The starting design was a 78-residue minibinder, modelled against the transcription elongation factor GreA from the Patescibacteria group.

Target sequence: MANKTLLTKEGYQKLVFQLNELKDKRDTLVTRIEEVTQTDESGEDGLTTQLKEELELISNKIDVLEEALEGSEIISGAINTNHVNIGCKVKIKLSNIKELEFNIVSELEADPANNKISDQSPLGQALLGKKINDEIMVDAPAGKITYKILAIN

Starting binder sequence: SKEKKLIKLLYDYLSDFDVPEESAEEIKRALESKGSFKEKVKEILALAEKVLKKFYLMRSKRTRERAEELIKFAKENQ

Backbone model:
Amino acid sequence: MANKTLLTKEGYQKLVFQLNELKDKRDTLVTRIEEVTQTDESGEDGLTTQLKEELELISNKIDVLEEALEGSEIISGAINTNHVNIGCKVKIKLSNIKELEFNIVSELEADPANNKISDQSPLGQALLGKKINDEIMVDAPAGKITYKILAIN
Amino acid sequence: SKEKKLIKLLYDYLSDFDVPEESAEEIKRALESKGSFKEKVKEILALAEKVLKKFYLMRSKRTRERAEELIKFAKENQ
Repeated sequence: MANKTLLTKEGYQKLVFQLNELKDKRDTLVTRIEEVTQTDESGEDGLTTQLKEELELISNKIDVLEEALEGSEIISGAINTNHVNIGCKVKIKLSNIKELEFNIVSELEADPANNKISDQSPLGQALLGKKINDEIMVDAPAGKITYKILAIN
Repeated sequence: SKEKKLIKLLYDYLSDFDVPEESAEEIKRALESKGSFKEKVKEILALAEKVLKKFYLMRSKRTRERAEELIKFAKENQ
């Protein structure tokens, strides 16, 4: 399935930086694995298994990032704030107690620790298409949580 | 082996982009520790549950499912 990845300008730049770091790590890891396997033909210990799984992880991330960056579309121009879309910053209120603010981004840009939530997450999915003053309900392990949309920027 | 399966499940989980980097490093360090398999499993379980609970609504379904699979394996082997 060939789809364009929607990225913020800042997100695109961060992914390029990450791609270059992953390529360096891959090169180092390939060398390390070659050295270890030349001295231990069994290749069955935990270190060898871990290194090979990490190489596969890094290689797959490189492939995903290269494909996404090649086919990416940068979110540009005036952002429509009539409803929640990818690229928006959304302020919500939790049960009349706490205000939270999130950037809705593609999965590749997701960074929950910095309030960049994926459009594929339960909260992101519930927010997409909603308007100011809409209430949304999401299922969490402890029960249903209700949020109210205060602002879309 | 159980160790190989733990490593596979852990790295499948880490393959997702919405896993916080600091948490990923803590889990990798737990795997690399010198403790017994059961000690590693206990530490990894605690770390994975903490991350899953803290970010549950912000992570994709795929990432949550991989985290839950890792947690299930860890609970069965602690």

The binder's first two helices lay against a helical stretch of the target that includes Gln50 and Glu54, and the loop between them placed binder Phe17 beside target Val64, Leu65 and Leu108. Binder helix 3 covered a neighbouring surface around target Pro112, Leu123 and Ala140, while Arg62 in helix 4 formed a salt bridge with target Glu107. All structures and binding outcomes here are predictions, with no affinity measurements behind them.

The first mutant was L57F, in helix 3, where binder Leu57 touched target Val138, Ala140 and Tyr147 and made backbone hydrogen bonds to Ser121 and Leu123. The mutation was predicted to impair binding severely. No reliable bound structure emerged, so the idea that the ring was too bulky remained an inference.

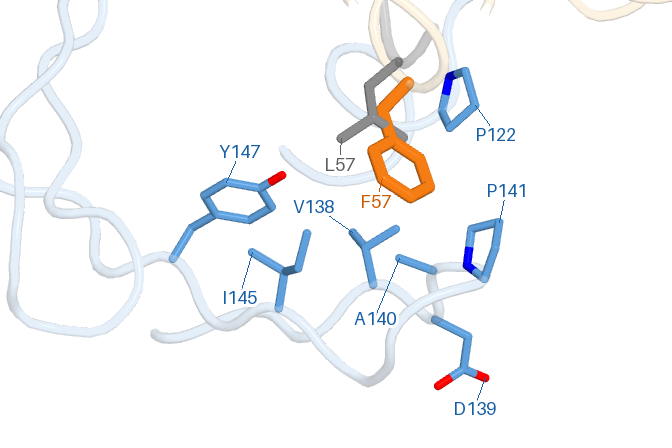
Binder mutation L57F near target Val138, Ala140 and Tyr147, with the old side chain in gray, the new one in orange and target residues in blue. These views use one predicted model apiece and draw its polar contacts as dashes; the discussion ignores those that don't recur across predictions.

Y11N changed a helix 1 tyrosine that hydrogen-bonded to target Gln50 and lay against Glu53, Glu54 and Leu57 of the target. It came out behind in the prediction. The binder could not be placed with confidence; asparagine can form hydrogen bonds, but was probably too short to cover the same surface.

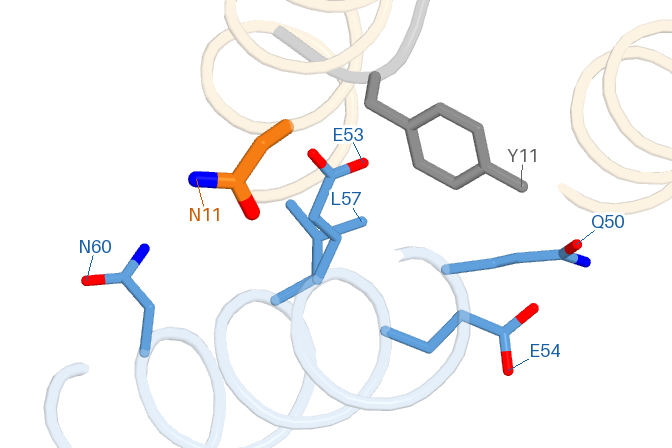
Y11N beside target Gln50, Glu53, Glu54 and Leu57.

L57P returned to the binder leucine whose backbone paired with target Leu123. The result was a large predicted loss, with no dependable pose. Proline lacks an amide hydrogen and restricts the backbone, so it may have disrupted both that pairing and helix 3.

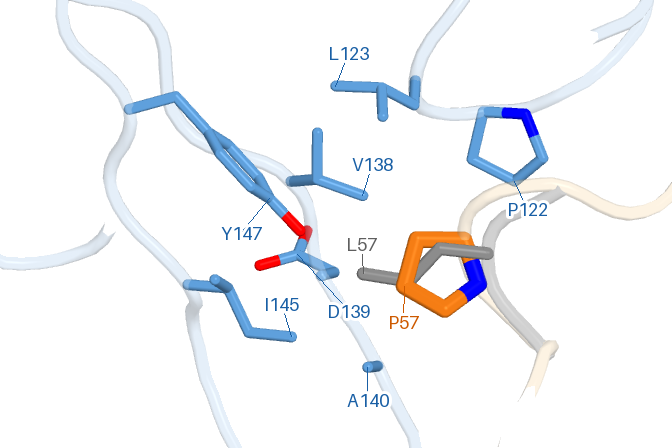
L57P with target Leu123, Val138, Ala140 and Tyr147.

D16E lengthened an acidic loop residue that sat near the similarly charged target Glu107. The calculation disfavored it. The mutation kept the negative charge and so offered no obvious relief from repulsion, but the model was too uncertain to explain the loss.

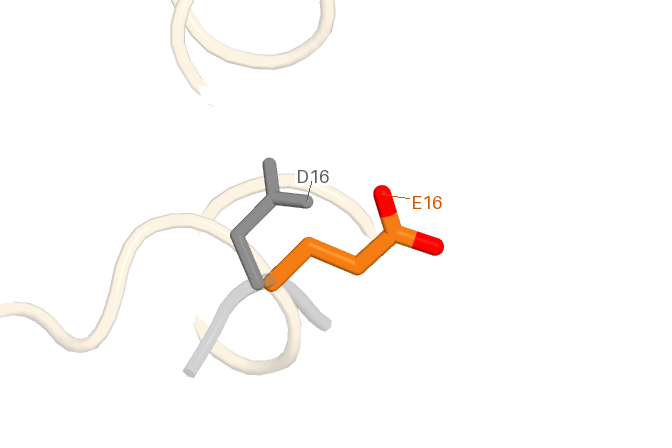
D16E in the binder loop, with no target residue near enough to draw.

F17E replaced the loop phenylalanine that rested on target Lys61, Val64, Leu65 and Leu108. This mutant fell far behind the parent sequence in the prediction. Its placement was unresolved, plausibly because burying a carboxylate among largely nonpolar side chains is costly.

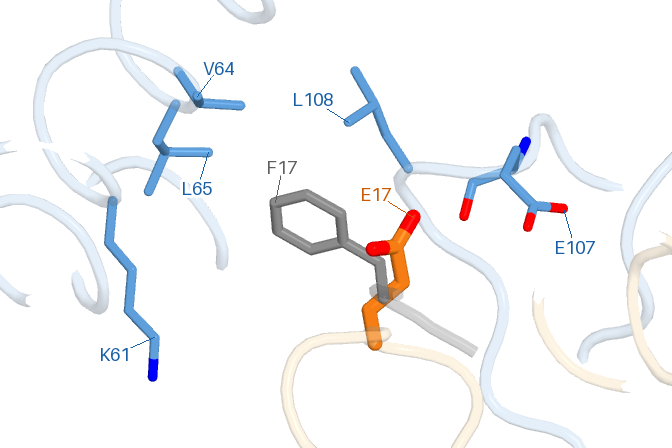
F17E among target Lys61, Val64, Leu65, Glu107 and Leu108.

In helix 4, R64Y exchanged an arginine that leaned on target Pro122. A predicted loss followed. Tyrosine often stacks well on proline, but without a trustworthy complex there were no contacts to show why it did not help here.

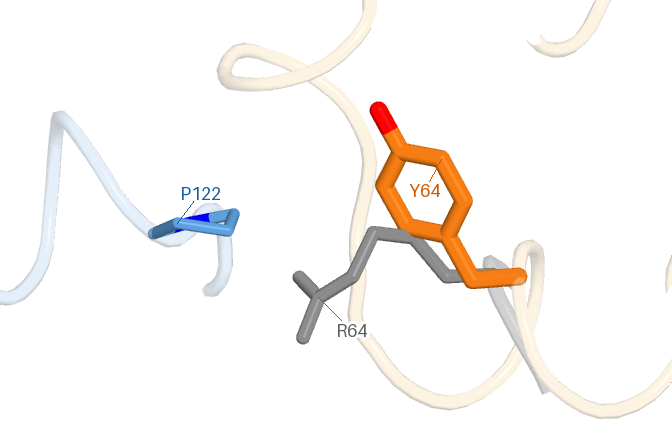
R64Y next to target Pro122.

F17W altered the loop ring in contact with target Lys61, Val64, Leu65 and Leu108. It was predicted to improve binding and entered the parent sequence. Trp17 kept those neighbours and also reached target Glu107, suggesting that the larger ring filled the site more fully. Elsewhere, binder Lys4 met target Thr49, while binder Ser60 lost its hydrogen bond to Glu107.

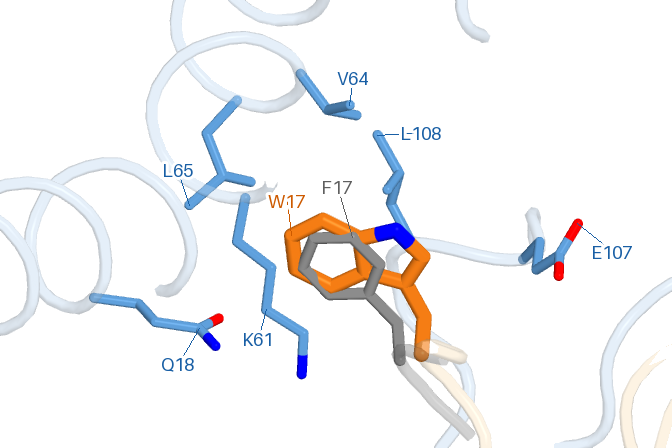
F17W among target Lys61, Val64, Leu65, Glu107 and Leu108.

On this background, L14Q changed a helix 1 leucine whose backbone hydrogen-bonded to target Lys61. The calculation strongly disfavored it and gave no clear binding mode. Glutamine could make the same backbone bond, so the loss more likely reflected a need for a nonpolar side chain.

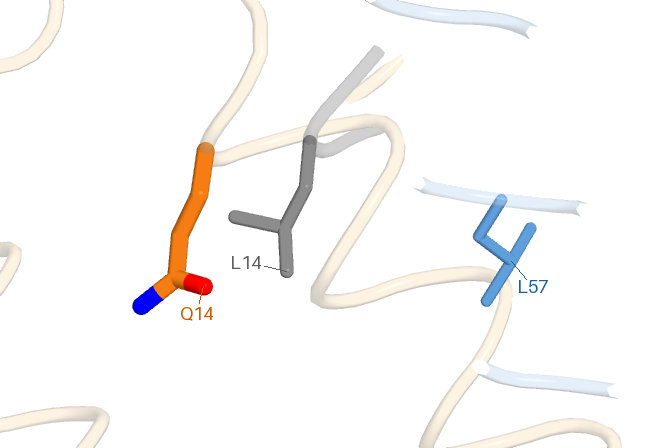
L14Q near target Leu57.

L14I put an isomer at the same position, where the leucine backbone engaged target Lys61. Predicted binding was about unchanged, and Leu14 stayed. Ile14 gave up the hydrogen bond, but both it and binder Ser15 now touched target Leu57, which may have compensated.

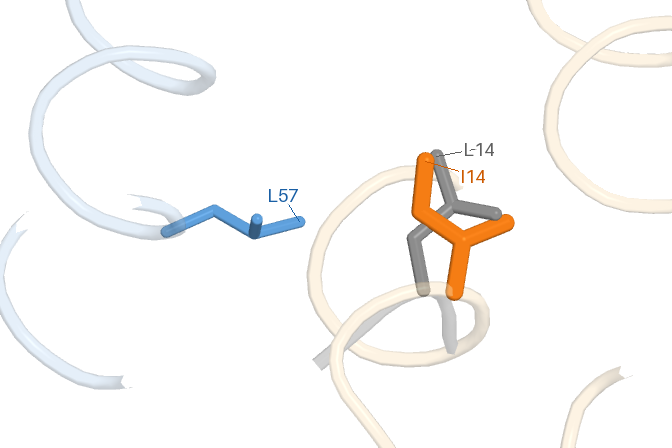
L14I near target Leu57.

L31E replaced a helix 2 leucine that lay against target Gln50. The mutation was predicted to impair binding. Glu31 found no consistent partner and the binder shifted, pulling its Lys4 off target Thr49 and its Ile7 off Gly46 and Thr49. Binder Asp12 gained a salt bridge to target Lys61, but binder Asp18 came up against the like charge of target Asp111. The leucine probably helped seat the first two helices.

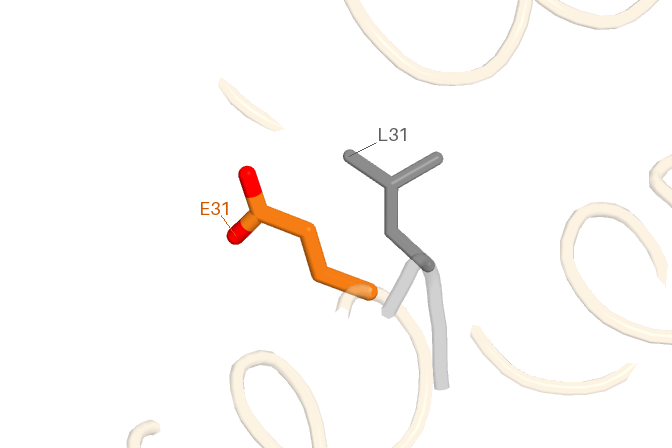
L31E with the old binder laid onto the new pose and no target residue near enough to draw.

M58L changed the helix 3 methionine nestled against target Phe102, Pro112 and Ile117. It came out ahead in the prediction and was carried forward with F17W. Leu58 held those contacts and added target Leu123, so its branched shape may have suited this hydrophobic patch better. Binder Asp18 and Arg59 also reached target Pro112, while binder Arg64 left target Pro122.

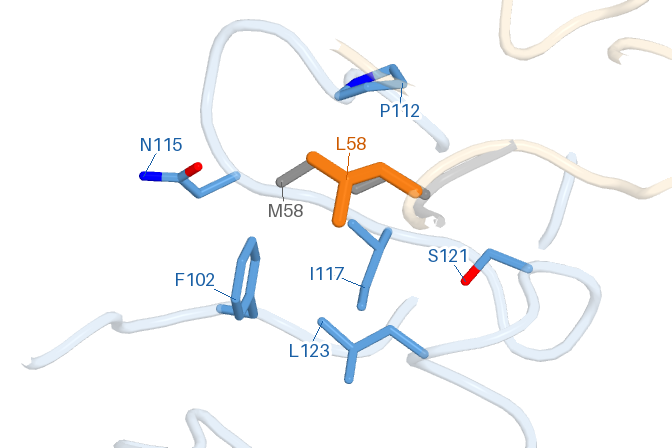
M58L with target Phe102, Pro112, Ile117 and Leu123.

L57F was tried again in the new parent sequence, where binder Leu57 touched target Val138 and Ala140 and paired with the backbone of Leu123. The predicted loss was again large. Phe57 retained these interactions and added target Ile145, and binder Arg64 regained target Pro122. However, binder Leu58 and Arg59 lost target Leu123 and Pro112, respectively, suggesting that the ring was accommodated at its neighbours' expense.

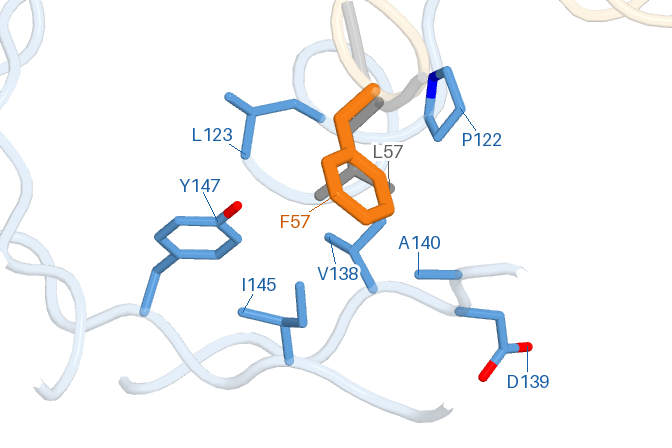
L57F with target Leu123, Val138, Ala140 and Ile145.

R59K swapped one positive side chain for another just after helix 3, where the arginine rested on target Pro112. It was heavily disfavored by the calculation. Lys59 only grazed target Ser121 and Pro122, although binder Arg64 returned to Pro122. Losing the Pro112 contact may have contributed, but hardly explained so large a drop.

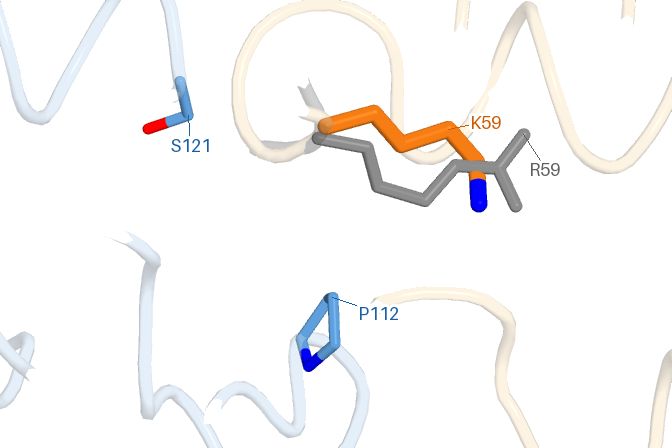
R59K beside target Pro112 and Ser121.

F55Y added a hydroxyl to the helix 3 ring lying on target Pro112 and Ala113. The mutant ran about level with the parent sequence in the prediction and was not kept. Tyr55 had the same partners, so the ring appeared to supply the contact with little help from the hydroxyl.

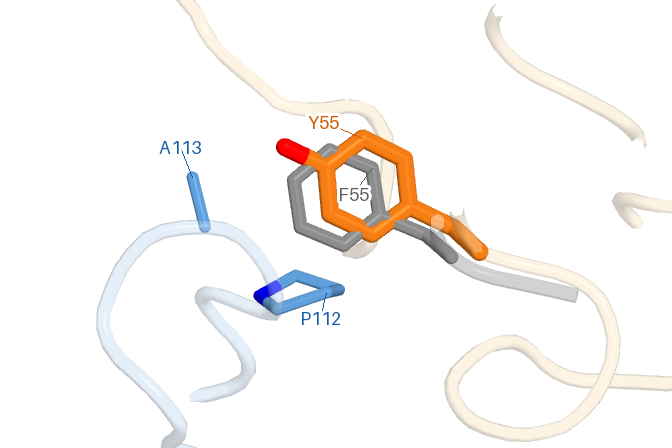
F55Y beside target Pro112 and Ala113.

W17F restored the original residue where tryptophan touched target Lys61, Val64, Leu65, Glu107 and Leu108. The reversion was predicted to impair binding sharply. Phe17 kept all but Glu107, which now had the like charge of binder Asp18 nearby. This supported the inference that the broader indole covered the site better.

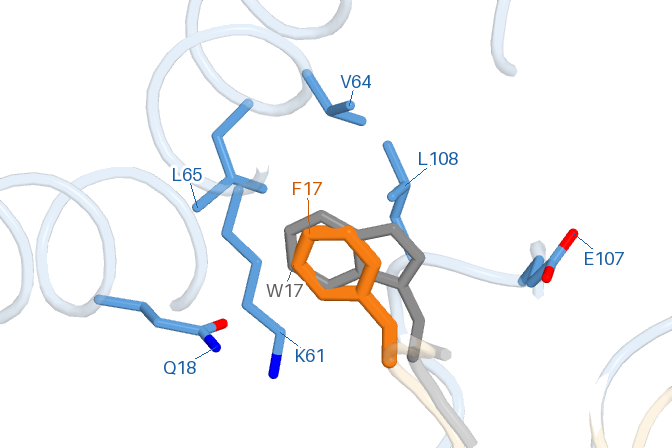
W17F among target Lys61, Val64, Leu65, Glu107 and Leu108.

R59F put an aromatic ring in place of the arginine on target Pro112. It came out behind in the prediction. Phe59 still touched Pro112, and binder Ser15 and Arg64 picked up target Leu57 and Pro122, respectively. Yet binder Leu14 lost its backbone bond to target Lys61 and binder Asp18 left Pro112, so the ring may have disturbed the wider fit.

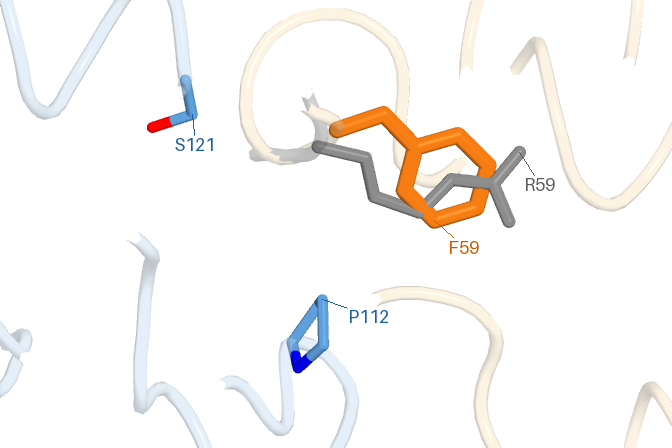
R59F beside target Pro112 and Ser121.

R59I exchanged the same arginine on target Pro112 for a branched aliphatic residue. This brought a predicted gain, and the mutation joined F17W/M58L in the parent sequence. Ile59 stayed on Pro112, while binder Leu57 and Arg64 both gained contact with target Pro122. Binder Asp16 no longer sat close to target Glu107, although binder Tyr11 lost hydrogen bonds to target Gln50 and Glu54. A compact nonpolar side chain perhaps let this loop settle better against the target.

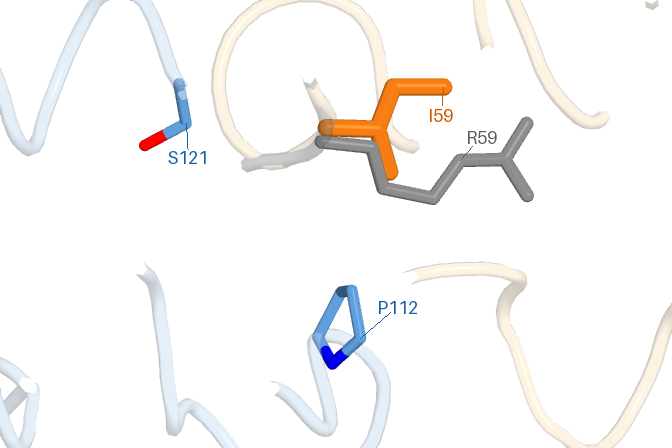
R59I beside target Pro112 and Ser121.

W17G removed the side chain that spanned target Lys61, Val64, Leu65, Glu107 and Leu108. The predicted loss was large. Gly17 merely brushed target Ala110, binder Lys4 lost target Thr49, and binder Ile7 lost Gly46 and Thr49. The indole therefore seemed to help hold helix 1 in place as well as filling its own site.

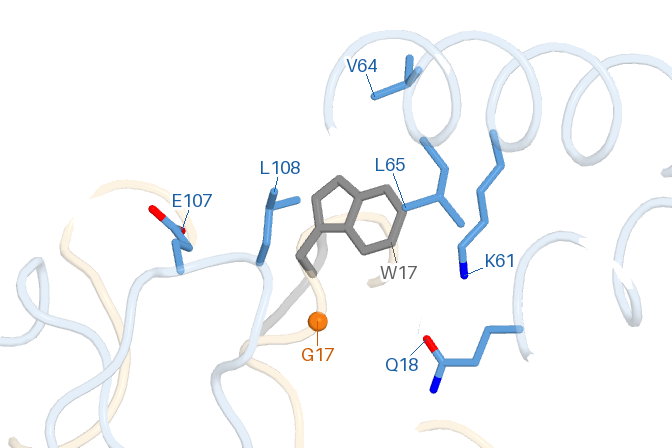
W17G among target Lys61, Val64, Leu65, Glu107 and Leu108.

L14M introduced an unbranched side chain where the leucine backbone bonded to target Lys61. The calculation showed no clear preference, and the parent sequence was retained. Met14 preserved the hydrogen bond, consistent with a position that accepts several nonpolar shapes.

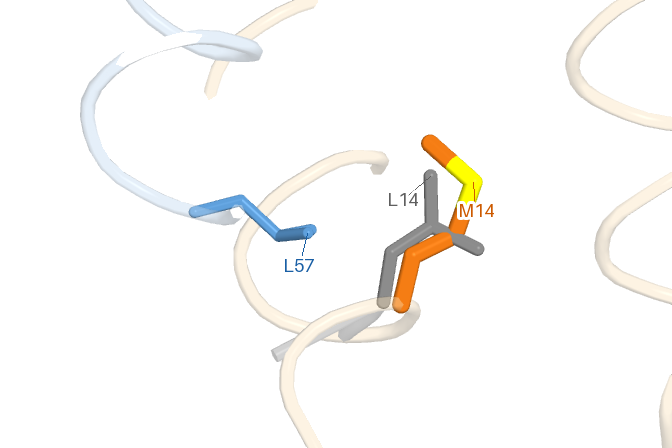
L14M near target Leu57.

The best design overall was F17W/M58L/R59I, which came out far ahead of the starting design in the prediction and had a confidently modelled interface.

Final binder sequence: SKEKKLIKLLYDYLSDWDVPEESAEEIKRALESKGSFKEKVKEILALAEKVLKKFYLLISKRTRERAEELIKFAKENQ

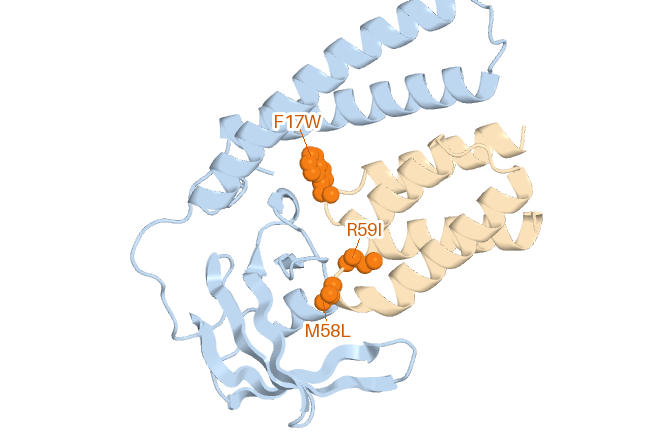
The whole final complex, with the target in pale blue, the binder in pale orange and the side chains of F17W/M58L/R59I as orange spheres.

Taken together, the predictions favored a binder that covered two largely nonpolar regions of GreA with well-fitted side chains. In the first, around target Val64, Leu65 and Leu108, they favored a large aromatic at binder position 17, with tryptophan ahead of phenylalanine. In the second, they favored branched aliphatic residues on the binder: Leu57 on target Val138 and Ala140, its backbone paired with Leu123; Leu58 on target Phe102, Ile117 and Leu123; and Ile59 on target Pro112. In supporting roles, binder Tyr11 and Leu31 near target Gln50, and binder Arg64 on target Pro122, each outperformed the one alternative tried. Binder position 14 tolerated leucine, isoleucine or methionine, and position 55 phenylalanine or tyrosine.

The calculations argued against glutamate or glycine at binder position 17, phenylalanine or proline at 57, and lysine or phenylalanine at 59. They also disfavored asparagine at 11, glutamine at 14, glutamate at 16 or 31, and tyrosine at 64. Extra bulk helped at position 17 but not at 57, so the predictions favored matching the shape of each site over simply adding hydrophobic surface.